Scientist: The target is acylphosphatase from Bacillaceae: MKSIHAIVFGVVQGVGFRNFVQKTAEKNHLYGWVRNRKDGTVEIAAEGEKTSIEQFVQTVKTGSAFSHVERVEIEDDADIQHDRQFSIRG

The starting antibody Fv, numbered sequentially along each chain, is: VH: QVQLVQSGAEVKKPGSSVKVSCKASGYSITDHPMEWVRQAPGQGLEWMGIIDVDIDMRDYNQRFKGRVTITADESTSTAYMELSSLRSEDTAVYYCARLASPRTKNSDLWGQGTLVTVSS VL: DIVMTQTPLSLSVTPGQPASISCRSSQSFLYSNGNTLVHWYLQKPGQSPQLLIYEVSNRASGVPDRFSGSGSGTDFTLKISRVEAEDVGVYYCMQSLLSRRTFGQGTKLEIK

This is the structural model for those sequences.
Amino acid sequence: MKSIHAIVFGVVQGVGFRNFVQKTAEKNHLYGWVRNRKDGTVEIAAEGEKTSIEQFVQTVKTGSAFSHVERVEIEDDADIQHDRQFSIRG
Amino acid sequence: QVQLVQSGAEVKKPGSSVKVSCKASGYSITDHPMEWVRQAPGQGLEWMGIIDVDIDMRDYNQRFKGRVTITADESTSTAYMELSSLRSEDTAVYYCARLASPRTKNSDLWGQGTLVTVSS
Amino acid sequence: DIVMTQTPLSLSVTPGQPASISCRSSQSFLYSNGNTLVHWYLQKPGQSPQLLIYEVSNRASGVPDRFSGSGSGTDFTLKISRVEAEDVGVYYCMQSLLSRRTFGQGTKLEIK
């Protein structure tokens, strides 16, 4: 099991990006959460099988057709609270 | 062979609706977002909207004021664009086009076009 | 909306001569993170548009090397080093950075 904390920069708020992240996480069987930050970034906490986390990160870096991802800052080994689901927290 | 094949030409009366289909073959419509573009006679290209089937998300050009609905049927690998409350200025060729990827957002494959004529 | 303005709207070129088409965006906000989402399409007479250049300067598969793209900020250029008869049609620039994509007005290329 691997866990990460990530901050996503770009045109990522108001464009359905949190929904995109949640659906991507669910497809990769990940637990955690995603939220908007006041500075315009999107914050992600995710945990799951190592290869699933790696695929999730690549998909987030690619972004959706509705958004534009400039960069993703990632910290490994994050302490993550979740209810065995991937939720949108704001 | 990778291709997009659209439904045939239609003649419609003002106030009616039209639904143009776009069948993808040689790839899965869940792997590439699809957008719709129209071209009135002698005019340039006008973007109408986009669907990403994989994440079930859509966006539309607000110029159409909610008259456009874009849908897809994954089981038949077919996207649809419906334009309602037709007016004579909606006479155009309607194209579907897929994006190469969500990141690059360039349209690397285009359908053959569907002429829709709106006349009394 | 971002307005993409093409110049000229029409040009007539002797075969073998170069051609240049300019595209200017109304806003200079195009993100400079290494990928500029400005593309060029060619619509030959009676055909659907086809991708010519993507991300400013990358030729699409099968596009001859006489086509090249360049630019940054708000100003983008498509060049044809030696125009051939098969190059006739309407050239469109297009931005896809924002969810509402926009095309330039088109530049009609004709052979003299």

Colleague: All structures and binding changes here are computed predictions, and none has been checked by experiment.

Scientist: What does VH Asp54 to Phe, in CDR-H2, do?

Colleague: Predicted binding is essentially unchanged. Asp makes a salt bridge and a backbone hydrogen bond with target Lys27, whereas Phe lies against target Lys23 and Lys27. Packing along the lysines may offset the lost polar bonds. The starting design remains the running best.

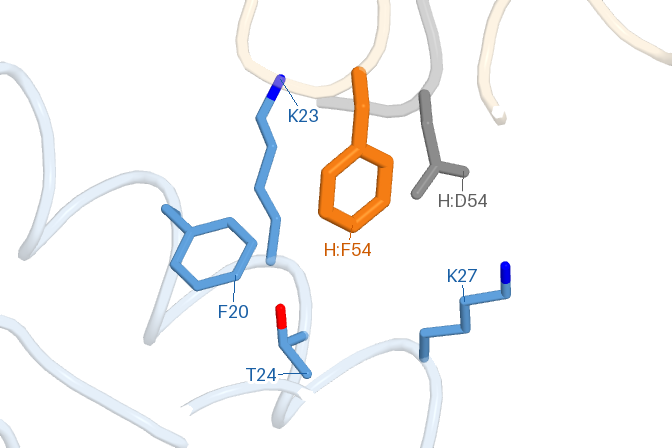
VH Asp54 to Phe, with the old side chain gray, the new one orange and target Phe20, Lys23, Thr24 and Lys27 blue. The close-ups each come from a single predicted structure, whose polar contacts are dashed; the text follows the consensus of the predictions, so the two can differ.

Scientist: And VH Asp54 to Glu?

Colleague: It makes little difference to predicted binding and is not kept. The longer acid loses the backbone hydrogen bond but preserves the salt bridge with target Lys27, which probably makes it an even exchange.

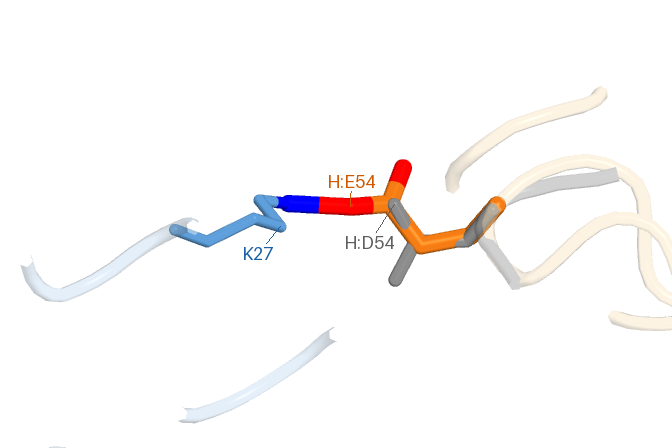
VH Asp54 to Glu beside target Lys27.

Scientist: What about VH Ile55 to Arg in CDR-H2, together with VL Leu37 to Trp in CDR-L1?

Colleague: Predicted binding is weaker, so both are dropped. VH Ile55 rests against target Phe20 and Phe66, with a backbone hydrogen bond to target Lys23, while VL Leu37 just grazes target His68. The variant cannot be placed reliably on the target, so its contacts are unknown. Either charge at a hydrophobic patch or the bulk of Trp could be responsible.

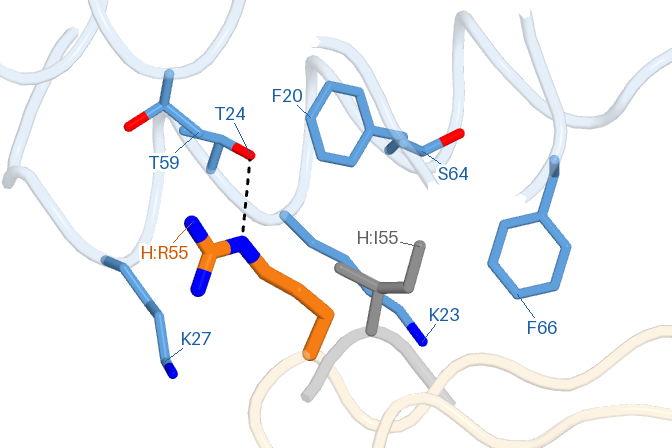
VH Ile55 to Arg near target Phe20, Lys23 and Phe66.

Scientist: How does VH Met57 to Ala fare with VL Tyr31 to Gly?

Colleague: The pair is predicted to impair binding and is set aside. VH Met57, in CDR-H2, contacts target Gly16 and Phe66, and VL Tyr31, in CDR-L1, covers target Val11, His68 and Glu70. Shortening both presumably removes packing, but there is no trustworthy model of the new complex, and their effects cannot be separated.

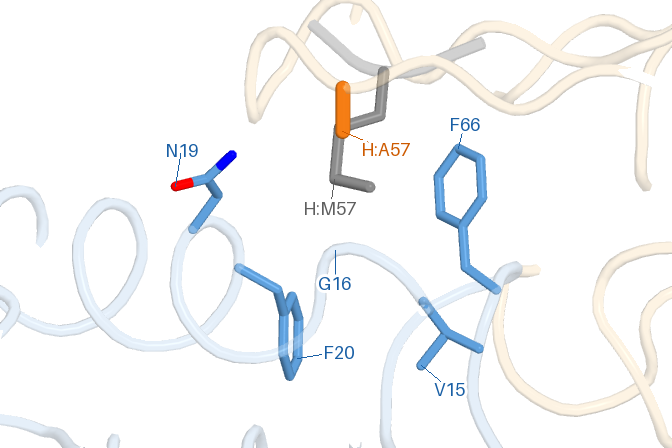
VH Met57 to Ala near target Val15, Gly16 and Phe66.

Scientist: What happens with VL Tyr31 to Gln alone?

Colleague: Predicted binding stays about level. Gln gives up the ring's packing against target Val11, His68 and Glu70, retaining only a light touch on the last. The aromatic ring therefore seems dispensable, though Tyr stays in the running best.

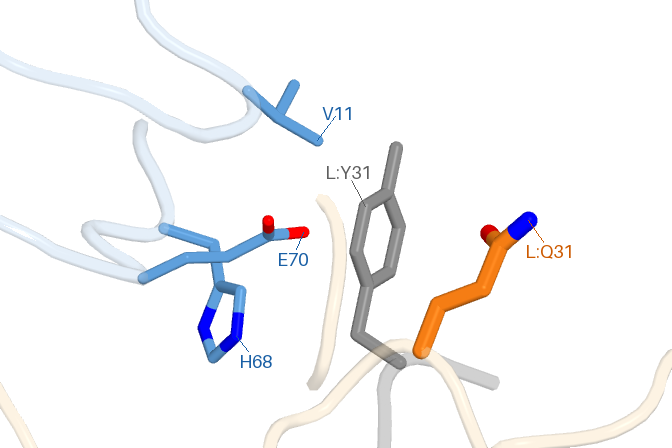
VL Tyr31 to Gln with target Val11, His68 and Glu70.

Scientist: And VL Asn33 to Asp, in the same loop?

Colleague: Predicted binding is stronger, and this becomes the running best. Asn sits against target Glu70, whereas Asp forms a hydrogen bond with target His68. A carboxylate is a good acceptor for a histidine's ring NH, which may outweigh having the target's acid nearby.

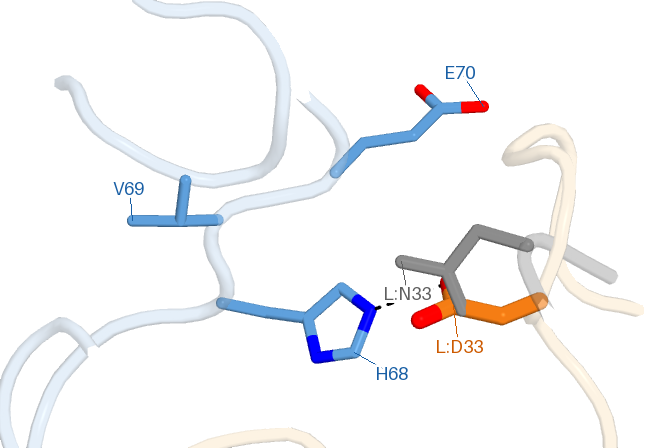
VL Asn33 to Asp with target His68, Val69 and Glu70.

Scientist: What does VH Asp59 to Met do in CDR-H2?

Colleague: That design is less likely to bind, by the model, so Asp stays. Both side chains lie against target Phe66, and VH Met57 even gains contact with target Asn19. The contacts do not explain the decline.

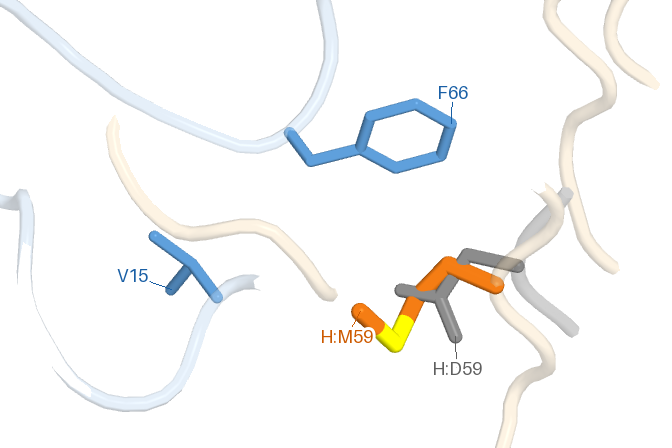
VH Asp59 to Met beside target Val15 and Phe66.

Scientist: What about a step combining VH Asp52 to Glu and VH Asp54 to Ser, both in CDR-H2?

Colleague: Predicted binding is improved, and both join the running best. VH Asp52 packs only against target Phe66. Glu keeps that contact, reaches target Ser64 and hydrogen-bonds to the backbone of target Ala65. VH Ser54 gives up the bonds to target Lys27 and merely brushes target Lys23. Glu's extra reach is a plausible cause, but neither replacement is tested alone.

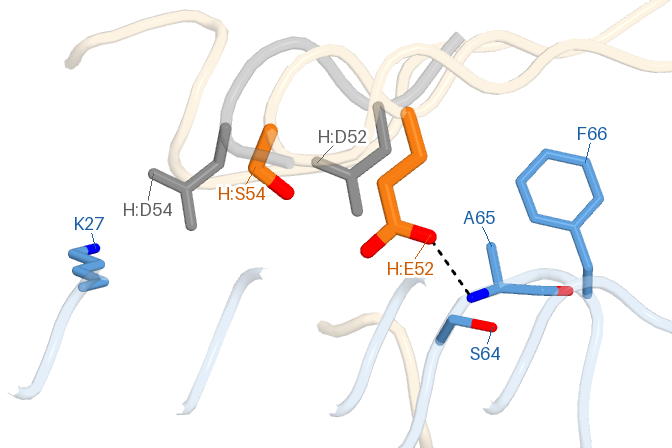
VH Asp52 to Glu and Asp54 to Ser with target Lys27, Ser64, Ala65 and Phe66.

Scientist: And VH Ile55 to Asn?

Colleague: There is no clear shift in predicted binding, and Ile is retained. Ile now nestles against target Phe20, Lys23 and Phe66, while Asn only skims target Phe20, Lys23 and Ser64. A compact polar residue is apparently tolerated despite the looser fit.

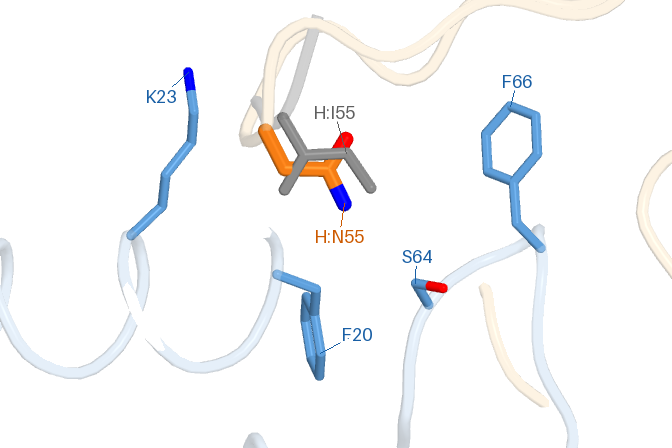
VH Ile55 to Asn among target Phe20, Lys23, Ser64 and Phe66.

Scientist: How about VH Arg58 to Tyr, further along CDR-H2?

Colleague: Predicted binding is much the same, so Arg stays. Either side chain makes only marginal contact with target Phe66, suggesting that an aromatic ring has little to work with here.

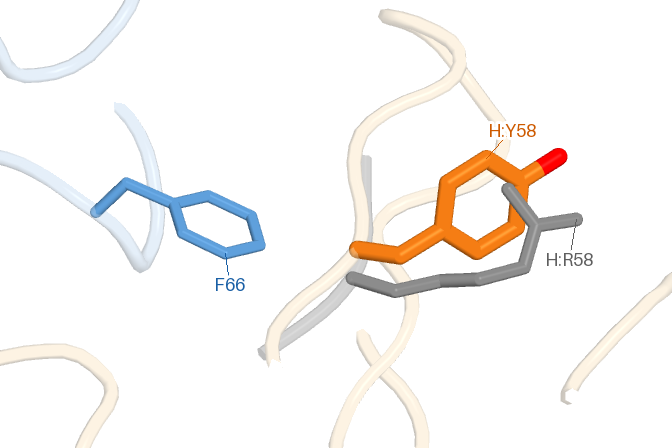
VH Arg58 to Tyr near target Phe66.

Scientist: What comes of VH Ile55 to Tyr with VL Asp33 to Ile?

Colleague: Predicted binding is far weaker, and neither is kept. VH Tyr55 still meets target Phe20 and Lys23, adding a backbone hydrogen bond to the latter, but loses target Phe66. VL Asp33 only lightly touches target His68, Val69 and Glu70 in the current model, so its earlier hydrogen bond is not constant. Its Ile replacement presses a nonpolar group against target Glu70. Either change, or both, could account for the drop.

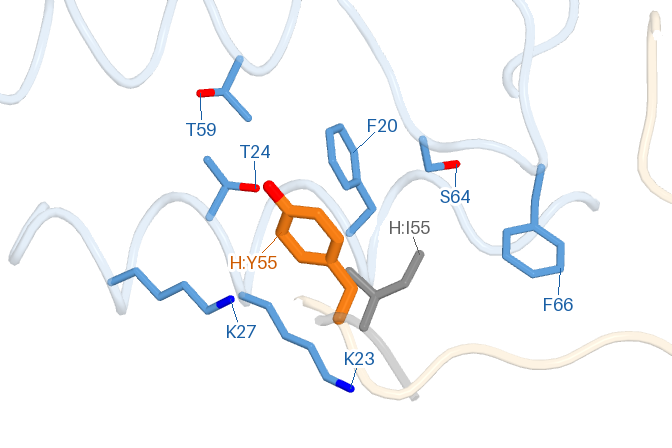
VH Ile55 to Tyr near target Phe20, Lys23 and Phe66.

Scientist: And VL Asp33 to Arg by itself?

Colleague: This replacement is predicted to impair binding, so Asp remains. Arg might seem a natural partner for target Glu70, but it only grazes that residue and forms no salt bridge. It also loses Asp's light contacts with target His68 and Val69. The position seems to suit a short acid near the histidine.

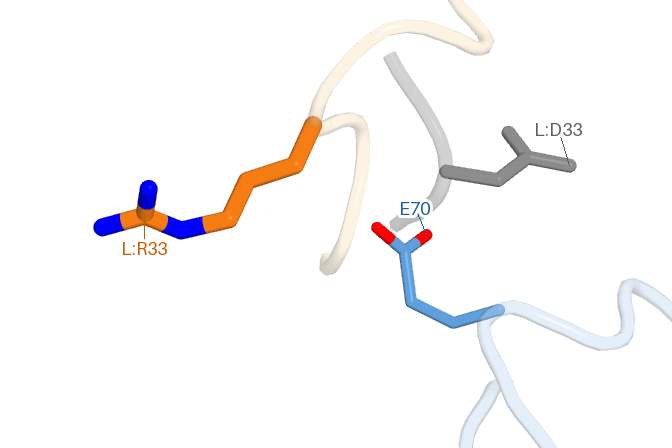
VL Asp33 to Arg beside target Glu70, with the old binder laid onto the new pose.

Scientist: What about VH Asp59 to Tyr plus VL Ser32 to Leu, in CDR-L1?

Colleague: Predicted binding is sharply reduced, and both are discarded. VH Tyr59 contacts target Phe66 as Asp does, while VL Leu32 sits against target Glu70, which Ser hardly reaches. Elsewhere, VH Glu52 loses target Ser64 and VL Leu98 loses target Val11, although CDR-H2 gains backbone hydrogen bonds to target Lys23. Both steps that remove VH Asp59 fare worse, hinting that the acid matters, but Leu beside a charged group may contribute too.

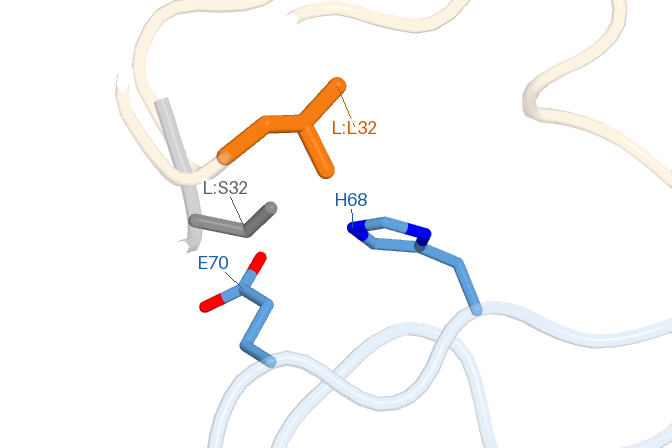
VL Ser32 to Leu with target His68 and Glu70.

Scientist: What does VH Arg58 to Gly do?

Colleague: The design is about as likely to bind, by the model, and the running best stands. Gly, like Arg, scarcely meets target Phe66. Together with the Tyr result, this suggests that the side chain contributes little.

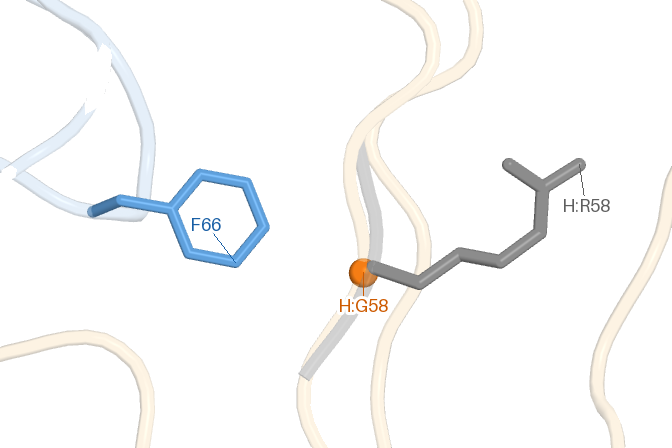
VH Arg58 to Gly near target Phe66.

Scientist: And VH Ser54 to Phe?

Colleague: It is predicted to improve binding and is kept. Where Ser just brushes target Lys23, the ring settles onto Phe20, Lys23 and Thr24 of the target helix. VH Asp31 also gains a salt bridge with target Lys27, VH Glu52 packs against target Ala65, and VH Ile55 makes a backbone hydrogen bond with target Asn19.

Phe brings no gain in the first step, where it displaces a salt bridge. Here it replaces a nearly idle Ser, with VH Glu52 and VL Asp33 already present, so the different context may explain the benefit.

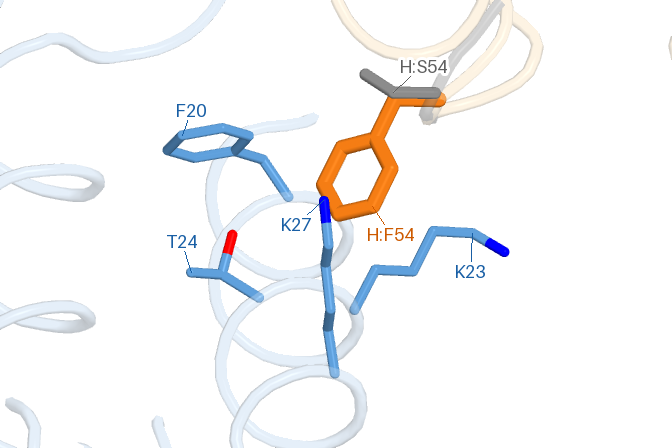
VH Ser54 to Phe with target Phe20, Lys23, Thr24 and Lys27.

Scientist: Which design is best overall?

Colleague: The one carrying VH Asp52 to Glu, VH Asp54 to Phe by way of Ser, and VL Asn33 to Asp. Its predicted binding is far stronger than the starting design's, and its interface is modelled with confidence. Its sequence is: VH: QVQLVQSGAEVKKPGSSVKVSCKASGYSITDHPMEWVRQAPGQGLEWMGIIEVFIDMRDYNQRFKGRVTITADESTSTAYMELSSLRSEDTAVYYCARLASPRTKNSDLWGQGTLVTVSS VL: DIVMTQTPLSLSVTPGQPASISCRSSQSFLYSDGNTLVHWYLQKPGQSPQLLIYEVSNRASGVPDRFSGSGSGTDFTLKISRVEAEDVGVYYCMQSLLSRRTFGQGTKLEIK

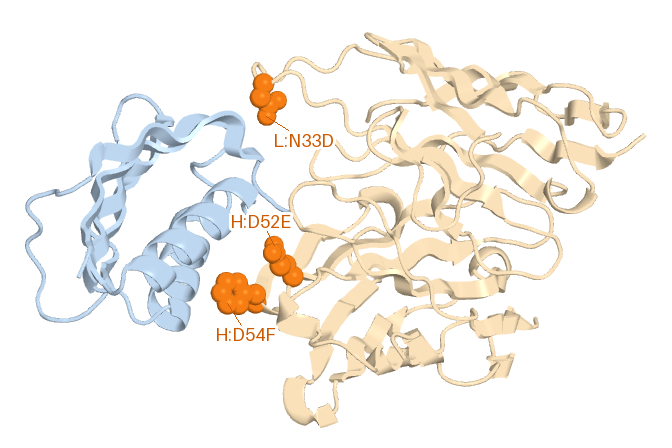
The final complex, with the target pale blue, the binder pale orange and side chains that differ from the start as orange spheres.

Scientist: So what does this target want from a binder?

Colleague: The predictions favor a close fit around the target loop from Ser64 to Ser67. VH Ile50, Glu52, Met57 and Asp59 surround target Phe66, while the long polar side chains of VH Glu52 and Lys105 hydrogen-bond to the loop's backbone. VH Arg103 bonds to the backbone on either side, at target Lys61 and Val69.

At the target helix, they favor an aromatic ring at VH position 54, in the company of VH Glu52, with VH Asp31 pairing with target Lys27. Near target His68 and Glu70, they favor small polar residues, particularly Asp at VL position 33. VH position 58 is permissive, VL position 31 accepts Gln, and VH position 55 accepts Asn.

They argue against Met at VH position 59 and Arg at VL position 33. On the weaker evidence of paired replacements, they also discourage Arg or Tyr at VH position 55, Tyr at VH position 59, larger hydrophobic residues at VL positions 32, 33 and 37, and trimming VH Met57 and VL Tyr31 together.